# Reshaping a helical minibinder against a bacterial transcriptional regulator

The starting design was a three-helix, 64-residue minibinder set against a DNA-binding transcriptional regulator from the Terrabacteria group, possibly just one domain of it. All structures and binding outcomes here were computed, not measured.

Target sequence: MTGKERRRRIVSLLSGARGTLTGAGLAQSCEVSRQVIVQDMALLKAEGVEILSTNRGYCLAPPSNARPRRLIKVRHDASQVAEELNLIVDLGGTVEDTVVNHHSYGRLCAPLNVSSRRDVRRFVEGLASSRSSLLSGITSGYHFHHVSAPDEGVLDEIETELGRRGFLASRTAWELESTLA

Starting binder: SIDALREFFLSVPLPPELMRQAMRVVEAMRDQERNGASPVEVRQVRYLASILYYPAEEERRRQQ

This is the structural model for those sequences.
């Protein structure tokens, strides 16, 4: 079975599943290592196949009703990082990245892909254990997240709750005009 | 130093897209140092750097 044939089989298995398939289960079905499955997922994503990677395994995003995604401006201090992220994931959201818009440098982005309290804990502990002095003192301010969710209603709920908790920040007129910056 | 951070990122086998973002963030830090920036702008870019830094540090430890 060629790699191309194997990747087609993976898409077929994911399309027919009622939920997620584990990496171990896919490796067994395709008679390859789990590392090969990880590489296949990267290649499929690069080819434009919308694969969701979760802590339970892999699934396809629904076609034509692709998982809605919103750029949300947030503000909080460093002590509130876990609280803000947990709020989003508890409501069913995934925090895909952190984005800063900068007039001179454009959109700067760092991926996160946080979708559970476990992911949030690992992230916060990783930041706290960092040894770089240049990066010490994670600090308050505003930034953006791309947040995805199962439907627009969940995204509306997330924004409402972020607002209630005081984490939602208003965009400037500049930011409203330049959603791409 | 910012140069030390740059060399750190280059020493880790990061996926190409992640490496590209790391280098853009490092260059933004250098430009802020040379040309000045508000404390808020500096903190924003440093926060992005920290988000990129800690998983790269974990990956380097695994390679050792």

Helix 3 supplied most of the interface. Its Tyr47, Leu48, Ile51 and Leu52 covered the target's strands around Thr98, Val100 and Ala110, while its Ser50, Tyr53 and Tyr54 met target helices bearing Phe123 and Leu135. Helix 2 ran along the target from Tyr105 to Pro111, and helix 1 touched target Leu134.

## Step 1: Ala28→Leu/Glu57→Tyr

The prediction for Ala28→Leu/Glu57→Tyr placed it far below the running best, here the starting design. On helix 2, Ala28 had rested against target Tyr105. Leucine also reached target His102, but binder Asp31 stopped packing against the tyrosine, suggesting crowding. On helix 3, Tyr57 met target Gly126, where glutamate had only grazed a nearby loop. Either swap could have been responsible.

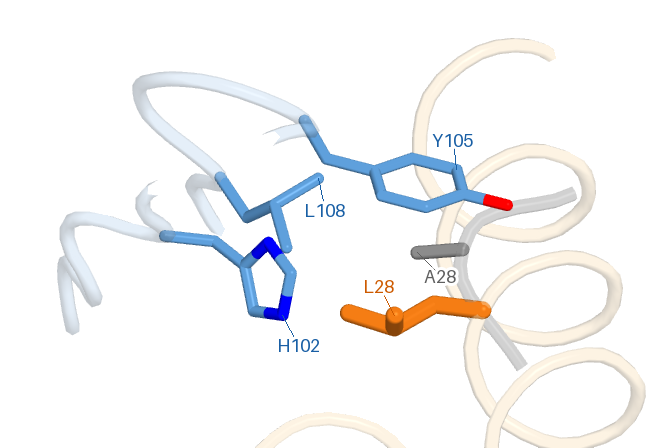
Ala28→Leu near target His102, Tyr105 and Leu108, with the old side chain gray, the new one orange and target residues blue. Dashes in these pictures mark polar contacts in a single prediction; the text goes by what most predictions agree on, which may be fewer bonds.

## Step 2: Leu52→Phe/Glu57→Gly

With Leu52→Phe/Glu57→Gly, the binder's predicted hold on the target loosened sharply. Leu52 had sat against target Ala110, but the variant could not be placed reliably. The ring may have been too bulky, or glycine may have weakened helix 3.

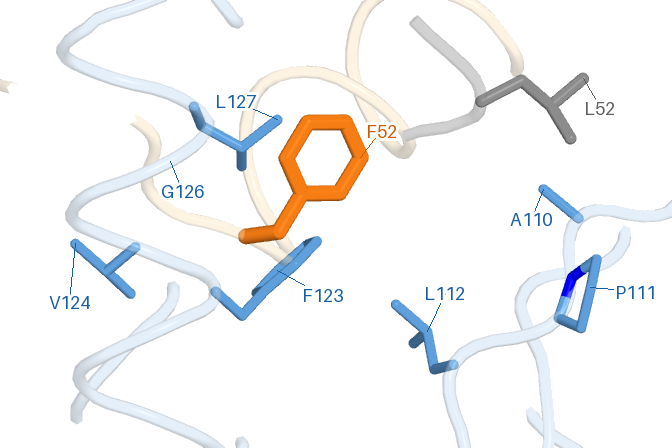
Leu52→Phe, laid onto the earlier design's pose, near target Ala110, Pro111 and Phe123.

## Step 3: Gln32→His/Glu41→Arg

When Gln32→His/Glu41→Arg was modeled, the complex was strongly destabilized. Gln32 on helix 2 had only brushed target His102, and Glu41 on helix 3 had no lasting partner. The charge reversal is a suspect, but the variant's position was too uncertain for contacts to explain the loss.

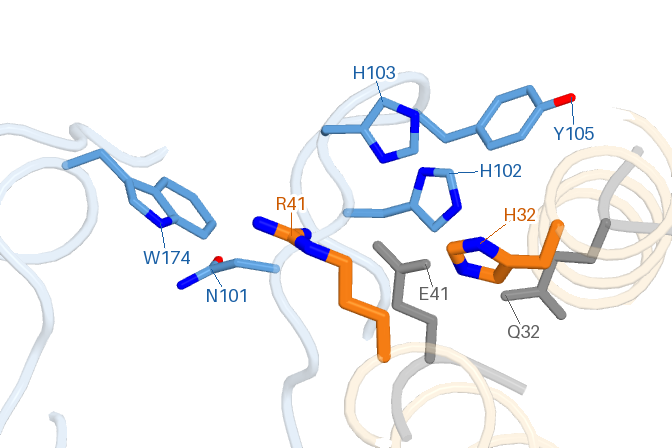
Gln32→His and Glu41→Arg near target His102, His103 and Tyr105.

## Step 4: Ile2→Trp/Arg43→Phe

As a variant of the running best, Ile2→Trp/Arg43→Phe was predicted to be a weaker binder. On helix 3, Arg43 had skimmed a target loop, whereas phenylalanine settled against target Ala78, Ile138 and His143. However, Trp2 gave up isoleucine's contact with target Leu134, and binder Tyr53 left target Leu135. The added packing evidently did not compensate.

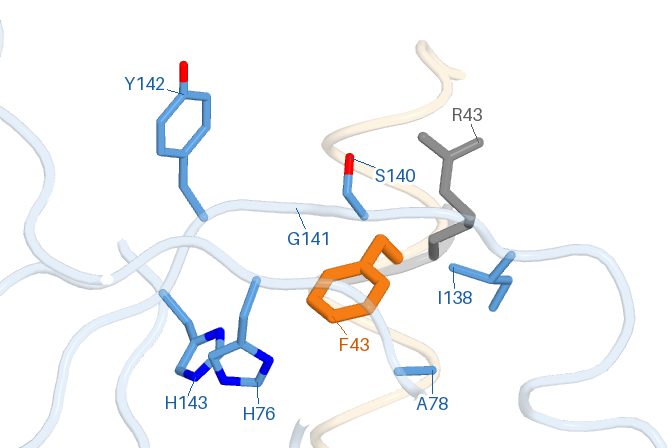
Arg43→Phe near target Ala78, Ile138 and His143.

## Step 5: Ala49→Tyr/Leu52→Met

For the Ala49→Tyr/Leu52→Met variant, computed affinity declined steeply, and no dependable binding arrangement emerged. Ala49 had been just within reach of target Leu135. Tyrosine may not have fitted there, or flexible methionine may have covered target Ala110 less well than leucine.

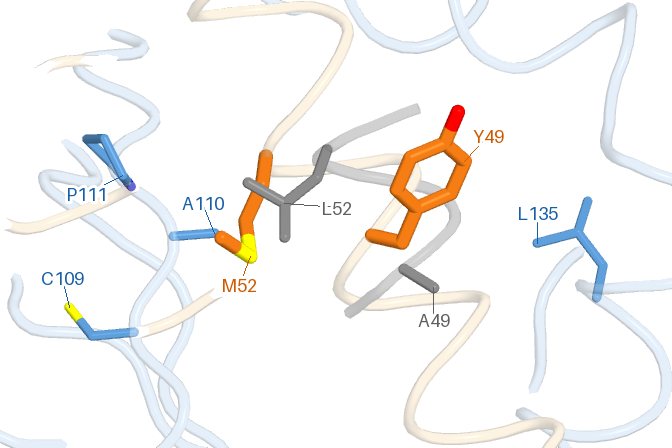
Ala49→Tyr and Leu52→Met near target Ala110, Pro111 and Leu135.

## Step 6: Ala28→Leu/Val45→Thr

Modeling put Ala28→Leu/Val45→Thr far below the running best. Leu28 again spanned target His102 and Tyr105, while polar Thr45 on helix 3 lost valine's faint touch on target Leu108. Two large losses now implicated Leu28, though it was never tested alone.

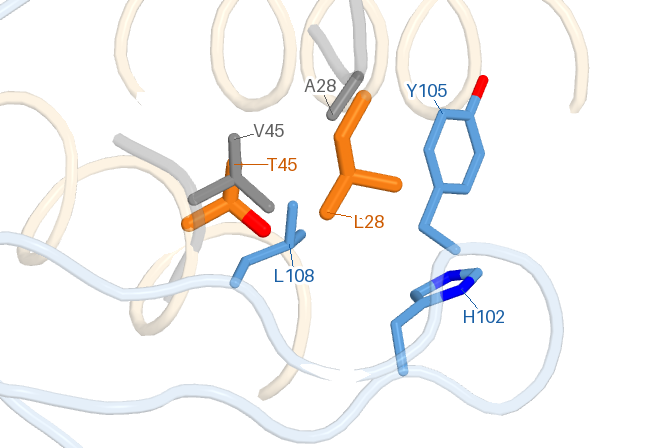
Ala28→Leu and Val45→Thr near target His102, Tyr105 and Leu108.

## Step 7: Gln32→Met/Arg46→Tyr

With Gln32→Met/Arg46→Tyr, the predicted hold was essentially unchanged. Met32, like glutamine, only grazed target His102. On helix 3, Tyr46 replaced arginine's glancing contacts with packing against target Leu134 and Ile138, and binder Glu41 gained a hydrogen bond to target His102. The extra contacts brought no clear benefit, so the starting design stayed.

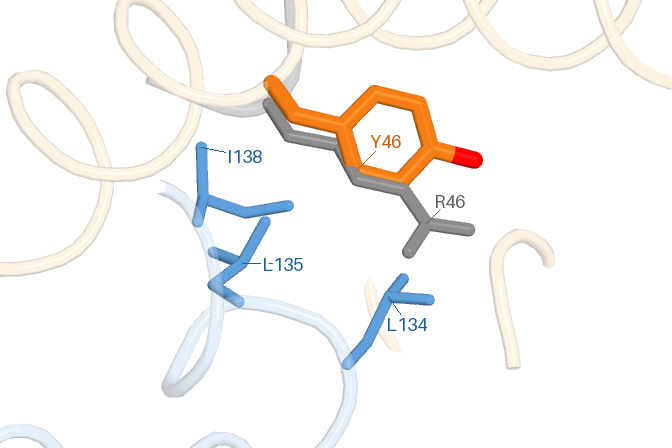
Arg46→Tyr near target Leu134, Leu135 and Ile138.

## Step 8: Ser1→Phe/Ser50→Val

When Ser1→Phe/Ser50→Val was modeled, the complex was greatly destabilized. At the binder's tip, Phe1 leaned on target Leu134, which serine had scarcely reached. Val50 kept target Leu135 and added target Leu127. These hydrophobic contacts look reasonable and do not explain the drop.

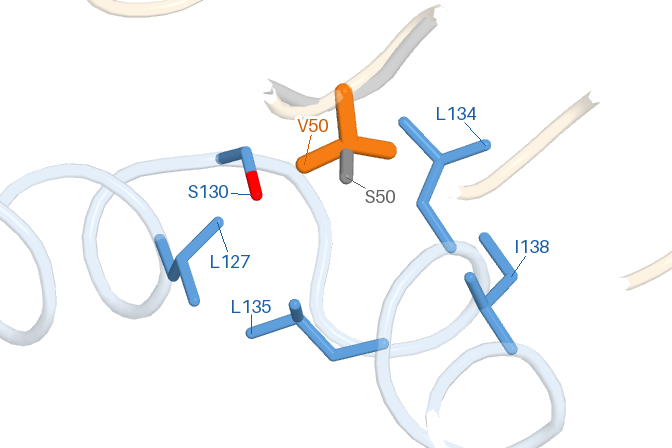
Ser50→Val near target Leu127, Leu135 and Ile138.

## Step 9: Ile2→Val/Gln32→Met/Pro55→Ile

Ile2→Val/Gln32→Met/Pro55→Ile was predicted to be a stronger binder than the running best, and all three swaps were carried forward. Pro55 had made no lasting contact, whereas isoleucine reached target Pro111. Removing proline, which lacks a backbone hydrogen-bond donor, may also have steadied helix 3. Val2 and Met32 sat clear of the target, while binder Glu41 hydrogen-bonded to target His102. Position 55 is a plausible but unproven source of the gain.

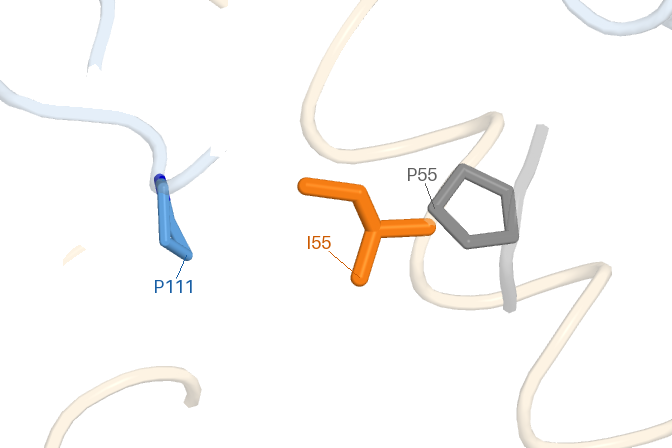
Pro55→Ile beside target Pro111.

## Step 10: Gln21→Ser/Tyr47→His/Tyr54→Leu

For Gln21→Ser/Tyr47→His/Tyr54→Leu, predicted affinity declined. On helix 2, the short Ser21 lost glutamine's hydrogen bond to the backbone of target Cys109. His47 only skimmed target Thr98 and His143, where tyrosine had packed. Leu54 kept its predecessor's partners, including target Phe123, so lost reach at the other two positions seems the likelier cause.

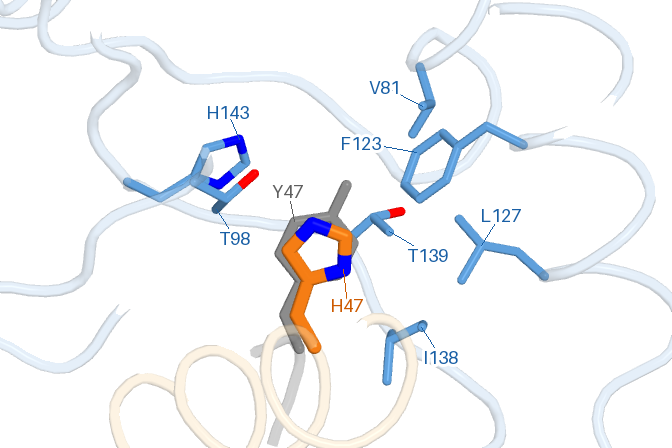
Tyr47→His near target Thr98, Ile138 and His143.

## Step 11: Gln21→His/Ala28→Val

The calculation placed Gln21→His/Ala28→Val above the running best, and both swaps were kept. His21 gave up the hydrogen bond to target Cys109 but lay against both that residue and target Pro111, so the bond appears dispensable. Val28 retained target Tyr105 and added target Leu108. Compact valine may suit this spot better than leucine, which had extended toward target His102, although neither swap can take sole credit.

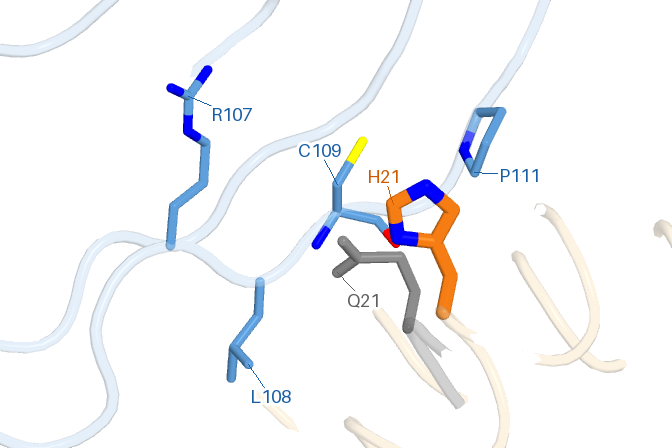
Gln21→His near target Cys109 and Pro111.

## Step 12: Arg24→Met/Arg46→Phe/Tyr47→Leu

With Arg24→Met/Arg46→Phe/Tyr47→Leu, the modeled hold loosened drastically, leaving the binder's placement uncertain. Arg24 on helix 2 had hydrogen-bonded to the backbone of target Tyr105, which methionine's side chain cannot mimic. Arg46 had touched target Ile138, and Tyr47 had bridged target Thr98, Ile138 and His143. Losing the bond and the ring together may have removed two anchors.

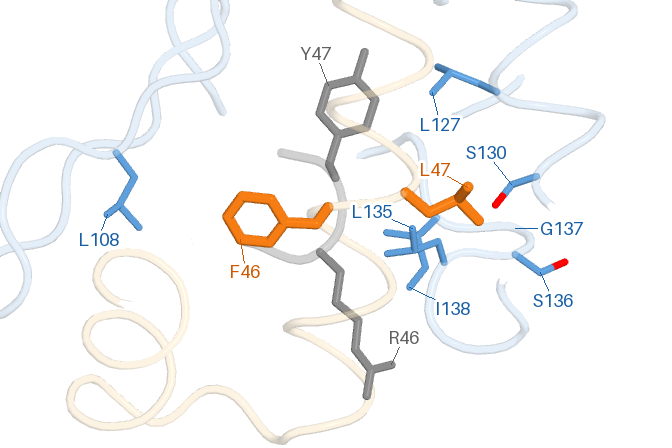
Arg46→Phe and Tyr47→Leu, laid onto the earlier design's pose, near target Leu127, Leu135 and Ile138.

## Step 13: Glu41→Asp/Ile51→Leu/Ile55→Phe

When Glu41→Asp/Ile51→Leu/Ile55→Phe was modeled, the complex was destabilized. Asp41 preserved the bond to target His102, and Leu51 added target Leu127 to isoleucine's partners. Ile55 by now only brushed target Pro111, while phenylalanine met target Leu112 and Phe123. Binder Leu18 came away from target Pro111, hinting that the new packing shifted the fit.

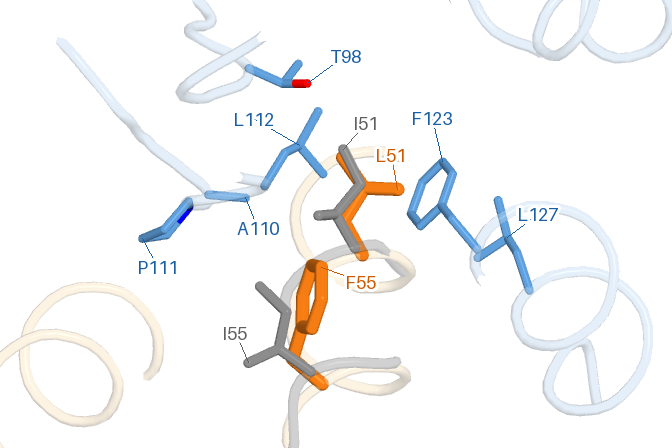
Ile51→Leu and Ile55→Phe near target Ala110, Leu112, Phe123 and Leu127.

## Step 14: Ser50→Ala/Ile55→Gln

As a variant of the running best, Ser50→Ala/Ile55→Gln was a stronger predicted binder, and both swaps were adopted. Alanine, small and helix-friendly, kept serine's contact with target Leu135 and added target Ile138. Gln55 replaced a marginal contact with hydrogen bonds to the backbone of target Pro111 and Leu112, suggesting that this edge suits a polar partner. Binder Arg46 also bonded to the backbone of target Leu134. Either swap, or both, may have helped.

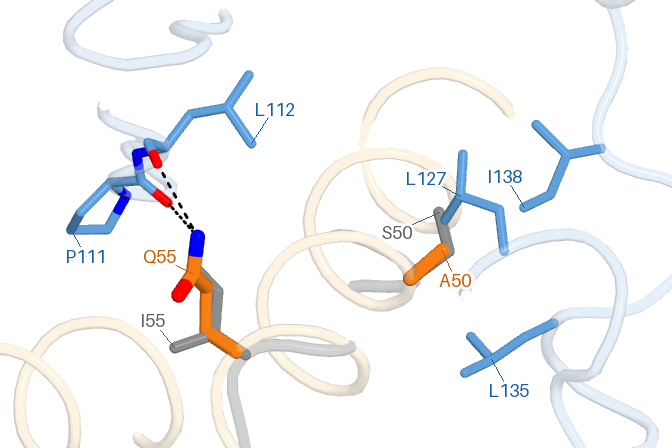
Ser50→Ala and Ile55→Gln near target Pro111, Leu112, Leu135 and Ile138.

## Step 15: Glu41→Asp/Ile51→Leu

For the Glu41→Asp/Ile51→Leu variant, expected affinity declined, this time without Phe55. Both positions kept their partners, and Leu51 again reached target Leu127, but binder Gln55 lost its bond to target Leu112. Even conservative swaps may have nudged helix 3 out of place.

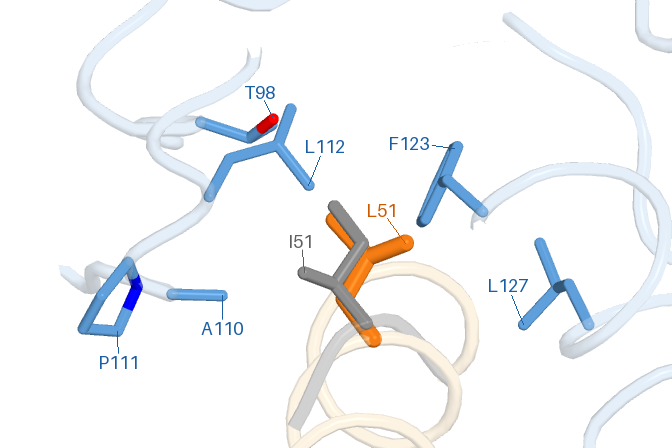
Ile51→Leu near target Thr98, Ala110, Phe123 and Leu127.

## Step 16: Glu41→Arg/Leu48→Pro

The prediction for Glu41→Arg/Leu48→Pro fell far below the running best. Arg41 lost the hydrogen bond to target His102. Leu48 had covered target Thr98, Val100, Leu108 and Ala110, of which proline kept only Val100. Binder Gln44 also lost its bond to the backbone of target Tyr142, consistent with proline distorting helix 3.

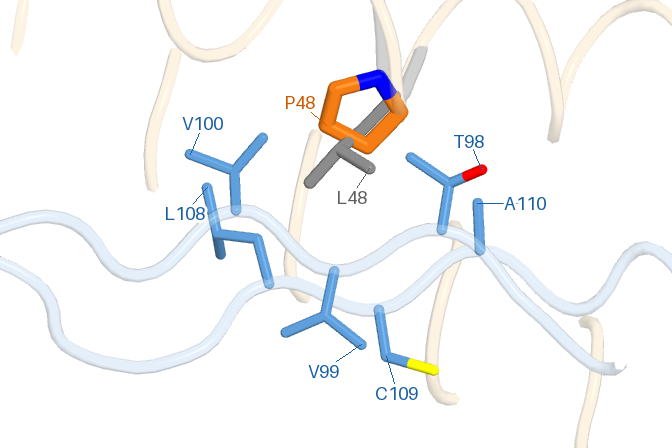
Leu48→Pro near target Thr98, Val100, Leu108 and Ala110.

## The final design

The best design came from step 14 and was predicted to bind far better than the start. It carried Ile2→Val/Gln21→His/Ala28→Val/Gln32→Met/Ser50→Ala/Pro55→Gln. In its confidently modeled interface, Val2 touched target Leu134 and Met32 met target Tyr105.

Final binder: SVDALREFFLSVPLPPELMRHAMRVVEVMRDMERNGASPVEVRQVRYLAAILYYQAEEERRRQQ

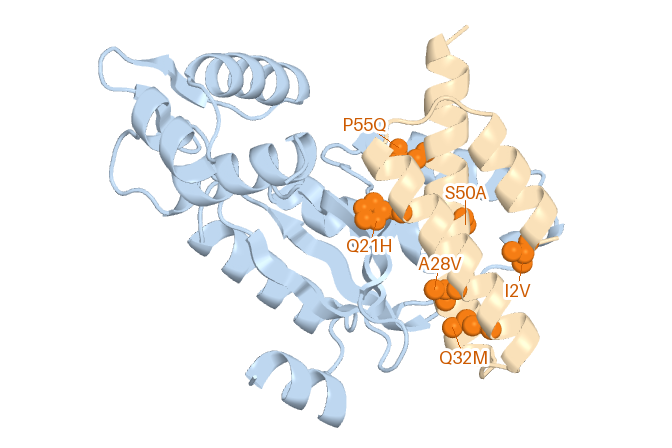
The final complex, with the target pale blue, the binder pale orange and side chains that differ from the start as orange spheres.

## What this target wants

The predictions favored a hydrophobic face on helix 3: Leu48, Ile51 and Leu52 over the target's strands, flanked by aromatic Tyr47 and Tyr54, with a small Ala50 against target Leu135. On helix 2, they favored His21 beside target Pro111 together with compact Val28 beside target Tyr105. Around that core, long polar side chains made hydrogen bonds: Arg24, Gln44, Arg46 and Gln55 to the target's backbone, and Glu41 to target His102.

The predictions disfavored binders with proline at 48, leucine at 28, arginine at 41, smaller residues at 47, phenylalanine or methionine at 52, or Asp41 paired with Leu51, although all these warnings come from combined swaps. Extra hydrophobic bulk was no guarantee of progress. The best modeled binding came from a snug core with a rim that hydrogen-bonded to the target's backbone.